# Side-chain changes in a minibinder for a DUF4440 protein

The target is a DUF4440 domain-containing protein from Bacteroidota.

Target sequence: MLLMVSYNHLLKIIKKERFMIYSLSNFINTSINQFFCNLTQLFKNLNNNPMKQLLATVLLIISGFSCINNNPQELIDEDRMFSKFSKAHGMNKAFIEFAHDSAVILRDHSMPVVGIGQLSKLYSRPDTSFSLIWEPLYGAIARSGDLGYTYGTYTLKLTDSVAYGTYVTIWRKTPKGWKFVLDTGNDGLAE

Starting binder sequence: MTEAEKDARQFLKNNPDATEEEIEQELRRRMRDGEIDDQMFQLLLIIFRQLVRRRERRREDDD

This is the structural model for those sequences.
């Protein structure tokens, strides 16, 4: 009898929290994600109080939320690092280092180059006498925080020639950091 | 890469009225025949399209 009363009380609490999570799902958006980012900061203030830490942990697990940083400057900075790596170590090493395993490159009048295996074959040439650098002009990160894009302009230099163009790069955030999943561009003109 | 760039410039000198499509077709022939690899084809195509566009602008400006 006492055990059945405790069990029914626990079930009522669980159902109430599930209903609260589902009712908020349609109003959960970027502002709620910012609230959970702020809540993570407050978690440091609870570090030496095990009861408050347990409550905060349970609420985060039940809600299914994590702190997601959607600042597009983060991705713009990553794309700048990608360009700097290309300048320092060559385009081929840069594209392999920054590629996701499933990365795709689209080229004019060609089938897509799909996956790190095909990219590694394409970029197997030792870098000798050409360079590719670029400047991000814009970046955006999806509300999920794990997908975004950058676009900008590039400069291609060969021994005696220079060309310019525009590009777009699509990125996924992985446990190892941002990796590009799609890259393409156009040969552009400065008029 | 220097030789491939030089050969491509010589083609443009020998074909001063070549269109961008004709240049792409020549570069694809060179890749198909093993004279250039896939990456070199892409780099040269970018360069050559822009060289043709710069030449066309200079011809218009000189008139």
């Amino acid at each position: 009898m006492l055990l059945m009363v405790s069990y029914n009380h626990l079930l009522k609490i669980i159902k109430k929290e599930r209903f609260m999570i589902y009712s908020l799902s349609n109003f959960i958006n970027t502002s709620i994600n910012q609230f959970f980012c702020n809540l993570t900061q407050l978690f440091k203030n609870l570090n030496n109080n095990p009861m408050k830490q347990l409550l905060a942990t349970v609420l985060l697990i039940i809600s299914g939320f994590s702190c997601i940083n959607n600042n597009p400057q983060e991705l713009i900075d990553e794309d700048r690092m990608f360009s700097k790596f290309s300048k320092a170590h060559g385009m081929n090493k840069a594209f392999i280092e920054f590629a996701h395993d499933s990365a795709v490159i689209l080229r004019d009048h060609s089938m897509p180059v799909v996956g790190i295996g095909q990219l590694s074959k394409l970029y197997s040439r030792p870098d000798t006498s050409f360079s590719l650098i670029w400047e991000p002009l814009y970046g955006a990160i999806a509300r999920s925080g794990d997908l975004g894009y950058t676009y900008g302009t590039y400069t291609l230099k060969l021994t005696d020639s220079v060309a310019y163009g525009t590009y777009v790069t699509i990125w996924r955030k992985t446990p190892k950091g941002w990796k590009f999943v799609l890259d393409t561009g156009n040969d552009g003109l400065a008029e | 890469m220097t030789e491939a760039e030089k050969d491509a410039r010589q083609f443009l000198k020998n074909n001063p009225d070549a269109t961008e499509e004709e240049i792409e077709q020549e570069l694809r022939r060179r890749m198909r025949d093993g004279e250039i690899d896939d990456q070199m084809f892409q780099l040269l195509l970018i360069i050559f399209r822009q060289l043709v566009r710069r030449r066309e602008r200079r011809r218009e400006d000189d008139d």

All structures and outcomes here are computed predictions, and no binding has been measured.

1. I46W is predicted to be severely damaging relative to the starting design, which remains the running best. Ile46, in the binder's third helix, lies against the target's Leu156 and Asp187. With tryptophan there, the binder cannot be placed reliably, perhaps because the indole is too large for the space.

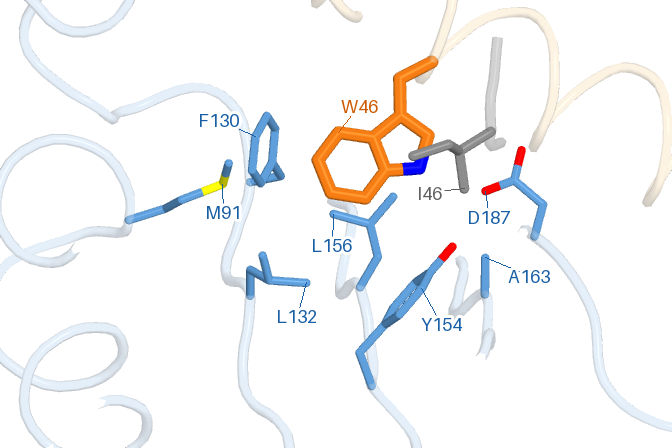
The I46W change near target Phe130, Tyr154, Leu156 and Asp187, with the old side chain gray, the new one orange and target residues blue. In every panel, a dashed line is a polar contact in that particular model; some don't hold up in repeat predictions, and the text doesn't count them.

2. E24K ranks worse and is dropped. In the second helix, glutamate and lysine both touch and hydrogen-bond to target His109, and the mutant adds a bond from binder Gln42 to the backbone of target Asp108. These contacts do not explain the decline, though an acid may suit the histidine better.

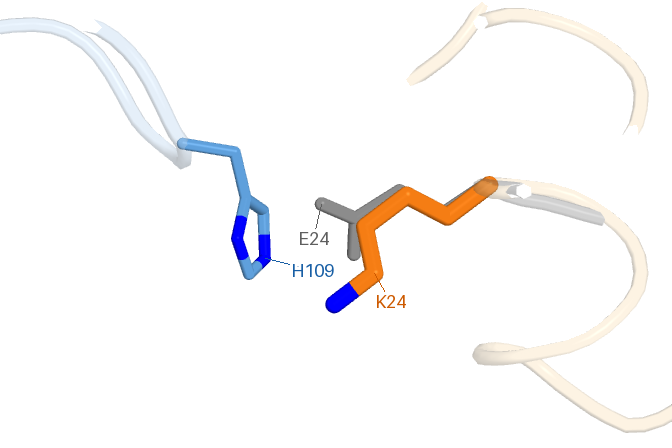
The E24K change beside target His109.

3. L44R ranks far worse and is discarded. Leu44, in the third helix, only grazes target Leu158, yet the mutant has no dependable placement on the target. The leucine may support the binder's own helical packing, which a long, charged side chain could upset.

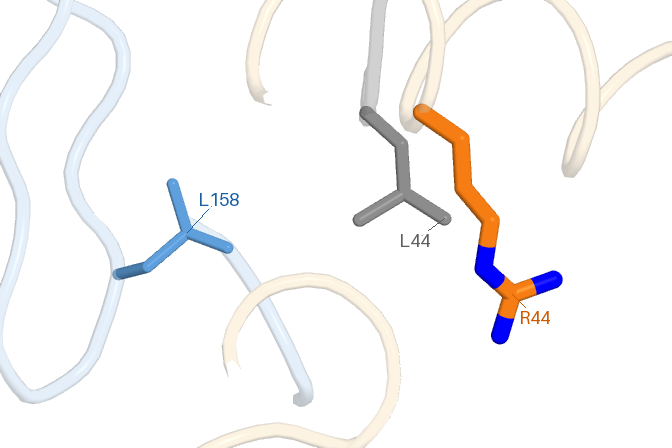
The L44R change near target Leu158.

4. L45F is predicted to be advantageous and becomes the running best. Leu45 makes no consistent contact with the target, whereas phenylalanine reaches from the third helix to target His109, plausibly a good partner for an aromatic ring. Binder Gln50 also gains contact with target Asp187, while binder Arg53 loses its hydrogen bond to that residue's backbone.

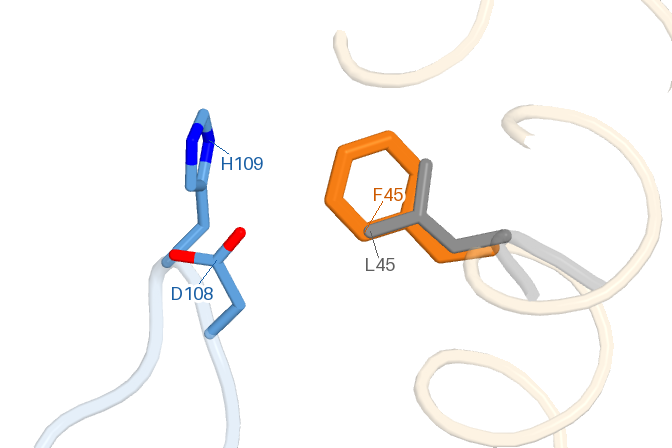
The L45F change beside target Asp108 and His109.

5. D38Y is predicted to be tolerated, leaving the running best unchanged. Asp38, at the start of the third helix, only brushes target Leu122 in this model. Tyrosine spreads across target Ser110, Val113 and Leu122, so there appears to be room for a ring but no reward for it.

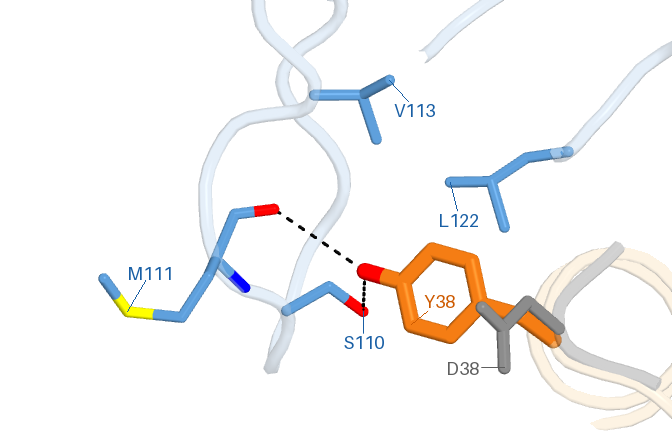
The D38Y change near target Ser110, Val113 and Leu122.

6. L44A ranks far worse and is rejected. Alanine gives up the faint contact with target Leu158. Elsewhere some contacts form, but binder Met1, Thr2 and Gln39 let go of target Phe130, Thr159 and Tyr123, respectively. Such scattered effects suggest that Leu44 helps hold the binder in shape.

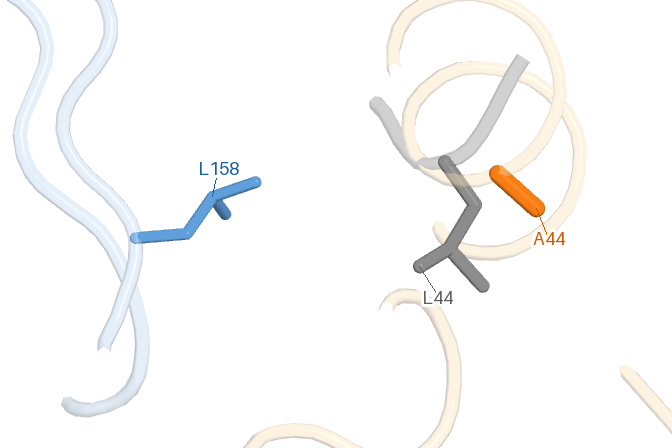
The L44A change near target Leu158.

7. I47V ranks better and is carried forward. Ile47, in the third helix, meets target Leu156, Leu158, Ser161, Val162 and Ala163. Valine, a carbon smaller, keeps only the leucines, while binder Glu5 gains contact with target Thr159. Trimming the side chain may let the binder settle more comfortably against this strand and loop.

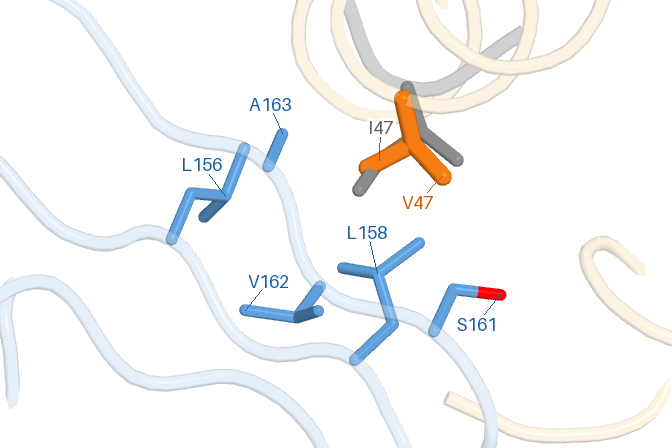
The I47V change among target Leu156, Leu158, Ser161, Val162 and Ala163.

8. Q39Y is predicted to be strongly damaging and is dropped. Gln39, early in the third helix, hydrogen-bonds to target Asn92 and rests against Tyr123 and Phe130. Tyrosine preserves these interactions and extends to target Leu122 and Arg125, while binder Met40 loses touch with Arg125. The wider contact may reflect crowding.

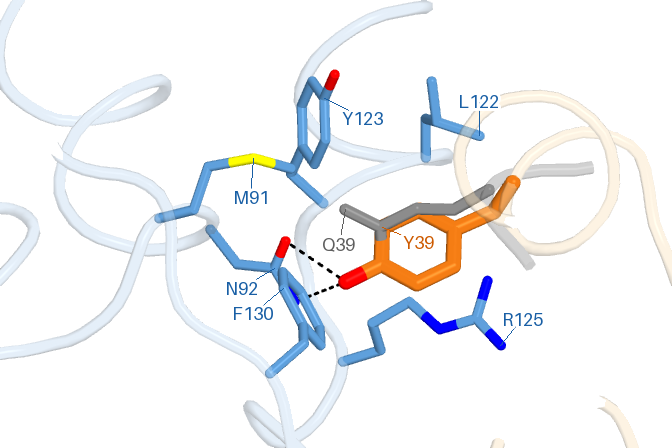
The Q39Y change among target Asn92, Leu122, Tyr123, Arg125 and Phe130.

9. D37E ranks worse, so aspartate stays. From the loop before the third helix, Asp37 forms a salt bridge with target Arg125. Glutamate has the same charge but scarcely meets the arginine, suggesting that its extra length misplaces the carboxylate. Binder Met40 and Val47 also lose contact with target Arg125 and Leu156, respectively.

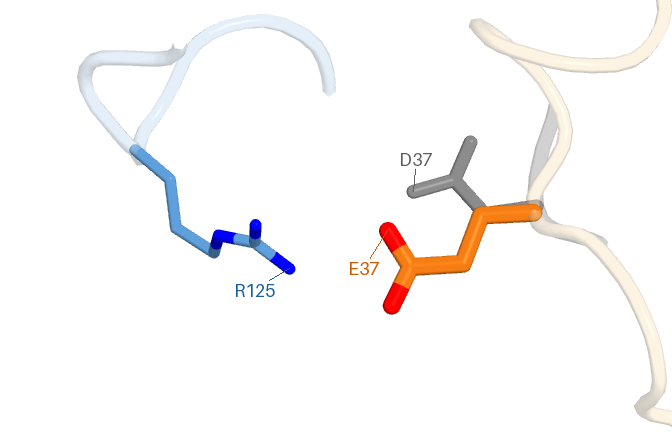
The D37E change beside target Arg125.

10. L43V is predicted to be damaging and is not kept. Leu43, in the third helix, sits against the target's hydrophobic Phe130 and Leu156. Valine touches both and adds Leu158, but contacts shift elsewhere, with binder Glu5 no longer nestling against target Thr159 and Asp160. The smaller side chain may fill this patch less well.

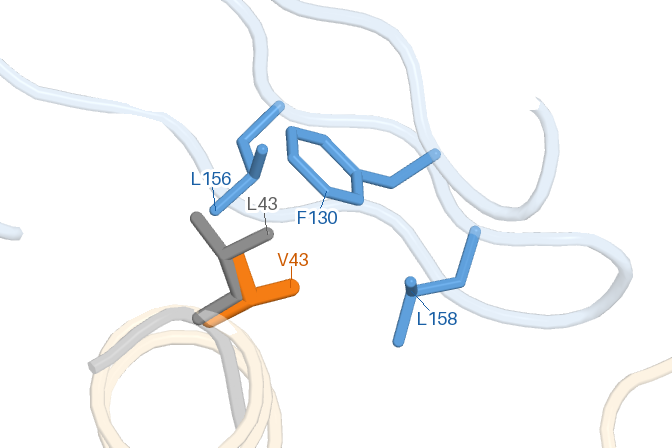
The L43V change near target Phe130, Leu156 and Leu158.

11. D38E ranks about level with the running best, which stands. In that design Asp38 touches target Leu122 and forms a salt bridge with Arg107. Glutamate keeps only the leucine contact, and the backbone of binder Met1 gains a hydrogen bond to target Asp127. The salt bridge therefore seems dispensable.

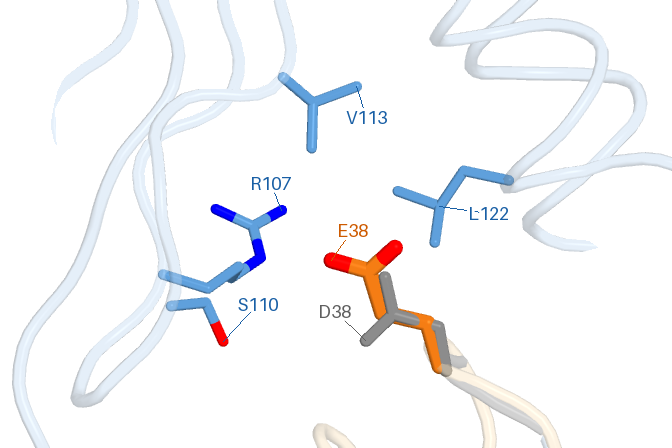
The D38E change near target Arg107 and Leu122.

12. L44Y is predicted to be severely damaging and is discarded. Replacing the leucine at the fringe of target Leu158 leaves no trustworthy model of the complex. Charged, small and aromatic replacements have all fared badly, which fits a structural role for Leu44.

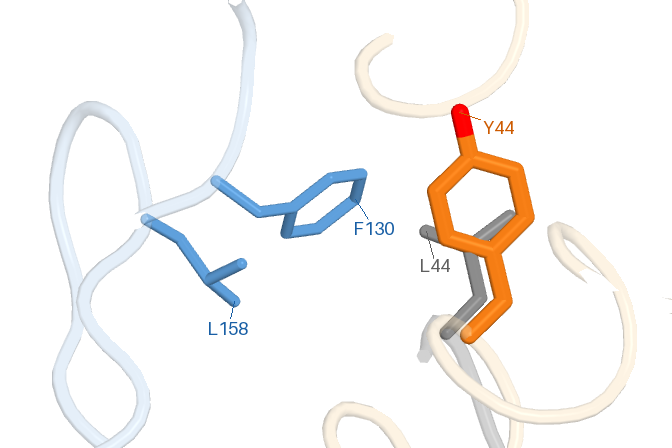
The L44Y change near target Phe130 and Leu158.

13. L43I is predicted to be tolerated but does not displace the running best. Isoleucine retains target Phe130 and Leu156 and adds Leu158, while binder Gln39 loses contact with Phe130. Valine reaches the same residues and does worse, so side-chain volume may matter more here than branching.

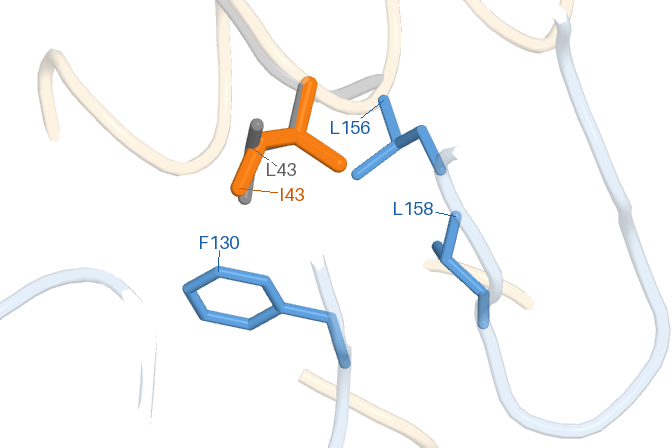
The L43I change near target Phe130, Leu156 and Leu158.

14. R49H ranks worse and is set aside. Arg49, in the third helix, forms salt bridges with target Asp108 and Asp187. Histidine, shorter and mostly uncharged, touches and hydrogen-bonds to Asp187 alone, and binder Asp38 loses contact with target Leu122. This acidic site seems to favor a long, positive side chain.

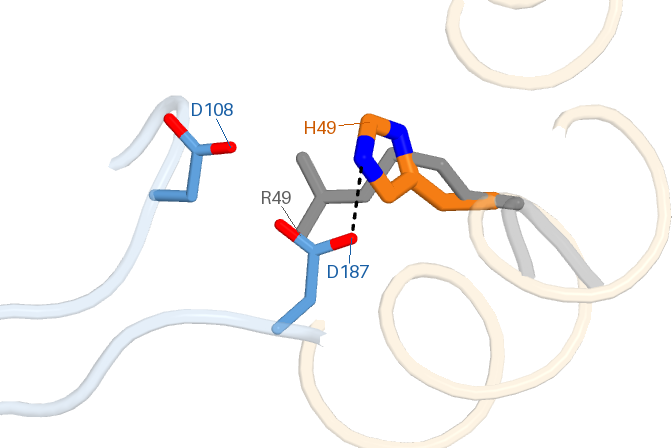
The R49H change beside target Asp108 and Asp187.

15. M1H is predicted to be damaging, and methionine is retained. At the binder's N-terminus, Met1 lies against target Leu158, whereas histidine only skims Arg125 and Ser129. Binder Met40 and Val47 also part from target Arg125 and Leu156, respectively. A flexible, nonpolar side chain probably suits this edge better.

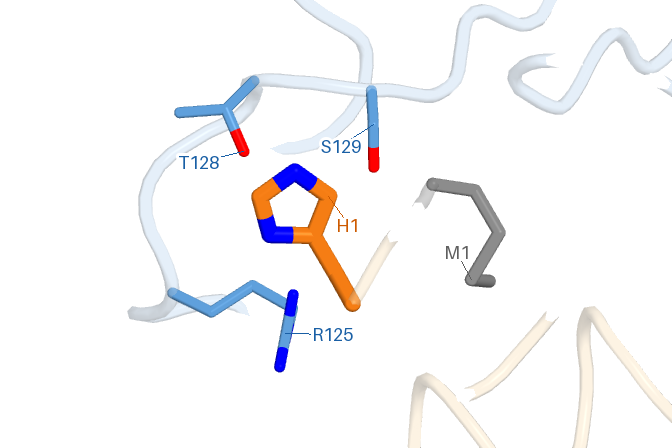
The M1H change near target Arg125, Thr128 and Ser129, with the old binder laid onto the new pose.

16. T2P/I46T ranks about the same as the running best and is not adopted. In the first helix, Thr2 lightly touches target Ser129 and Thr159, while proline settles against Ser129. Thr46 keeps isoleucine's contact with target Leu156. Binder Val47 gains target Ser161, but binder Gln39 loses target Tyr123 and Phe130. The two changes may each be neutral or may offset one another.

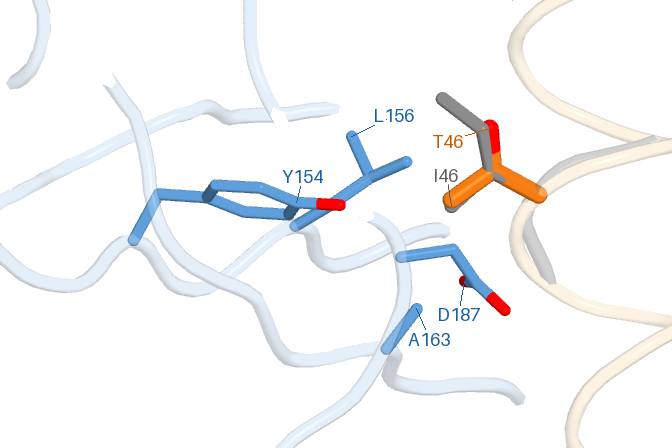
The I46T change near target Tyr154, Leu156, Ala163 and Asp187.

17. D38L/Q42R ranks far worse and is rejected. Leu38 keeps contact with target Leu122 but cannot form the salt bridge to Arg107. Arg42, a helical turn along, lies against target Arg107 as glutamine does and adds a hydrogen bond to Ser110. Removing an acid and adding a base beside that arginine may cause repulsion, though neither change is tested alone.

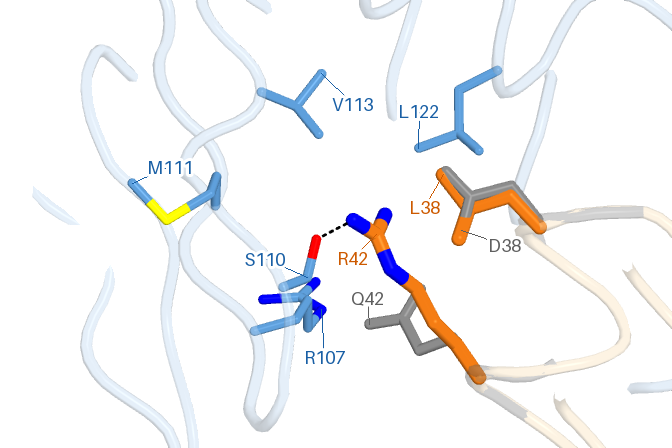
The D38L/Q42R changes near target Arg107, Ser110 and Leu122.

18. Q39N/L43I is predicted to be advantageous and becomes the running best. Asn39 keeps the hydrogen bond to target Asn92 and the contact with Tyr123, exchanging Phe130 for Leu122. Ile43 meets target Phe130 and Leu156 as leucine does. Binder Arg53 gains packing against target Asp187, and binder Met40 leaves target Arg125. Since L43I alone is neutral, the gain probably comes from the shorter amide, by itself or together with isoleucine.

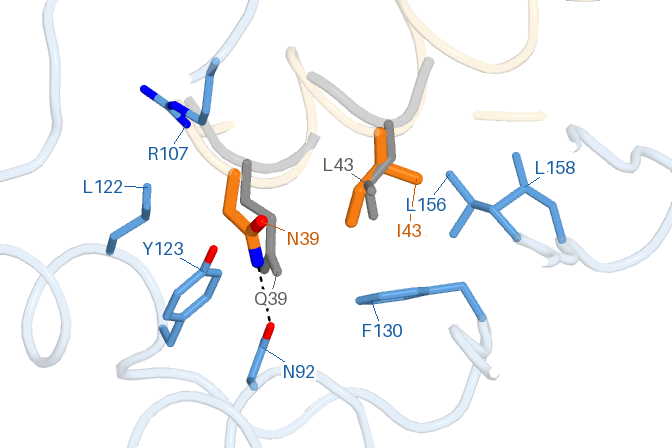
The Q39N/L43I changes among target Asn92, Leu122, Tyr123, Phe130 and Leu156.

The best design overall carries Q39N/L43I/L45F/I47V. It ranks far better than the starting design, and its interface is predicted with confidence.

Final binder sequence: MTEAEKDARQFLKNNPDATEEEIEQELRRRMRDGEIDDNMFQILFIVFRQLVRRRERRREDDD

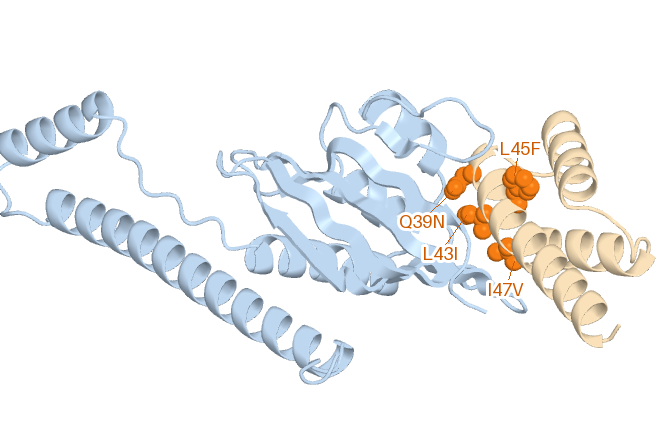
The whole final complex, with the target pale blue, the binder pale orange and side chains that differ from the start as orange spheres.

The predictions favor a binder whose third helix presents modestly sized hydrophobic side chains to the target's Phe130, Leu156 and Leu158: isoleucine or leucine at binder position 43, isoleucine at 46 and valine at 47. They also favor phenylalanine at 45 against target His109, and a short amide at 39, alongside Ile43, bonding to target Asn92.

Around this center, the preferred binder residues are Asp37 for target Arg125, Arg49 for target Asp108 and Asp187, and Glu24 for target His109. Met1 is worth keeping, as is Leu44 despite its slight target contact. Binder Glu5 and Arg9 hydrogen-bond to the target loop around Asp160, and binder Arg28, Gln50, Arg53 and Arg54 add further polar links, though none of these is varied. Position 38 accepts aspartate, glutamate or tyrosine.

The predictions disfavor large rings at binder positions 39 and 46, valine at 43, a longer acid at 37, histidine at 1 or 49, lysine at 24, and Leu38 paired with Arg42 beside target Arg107. On this target, side chains of suitable size and charge appear to matter more than broader contact.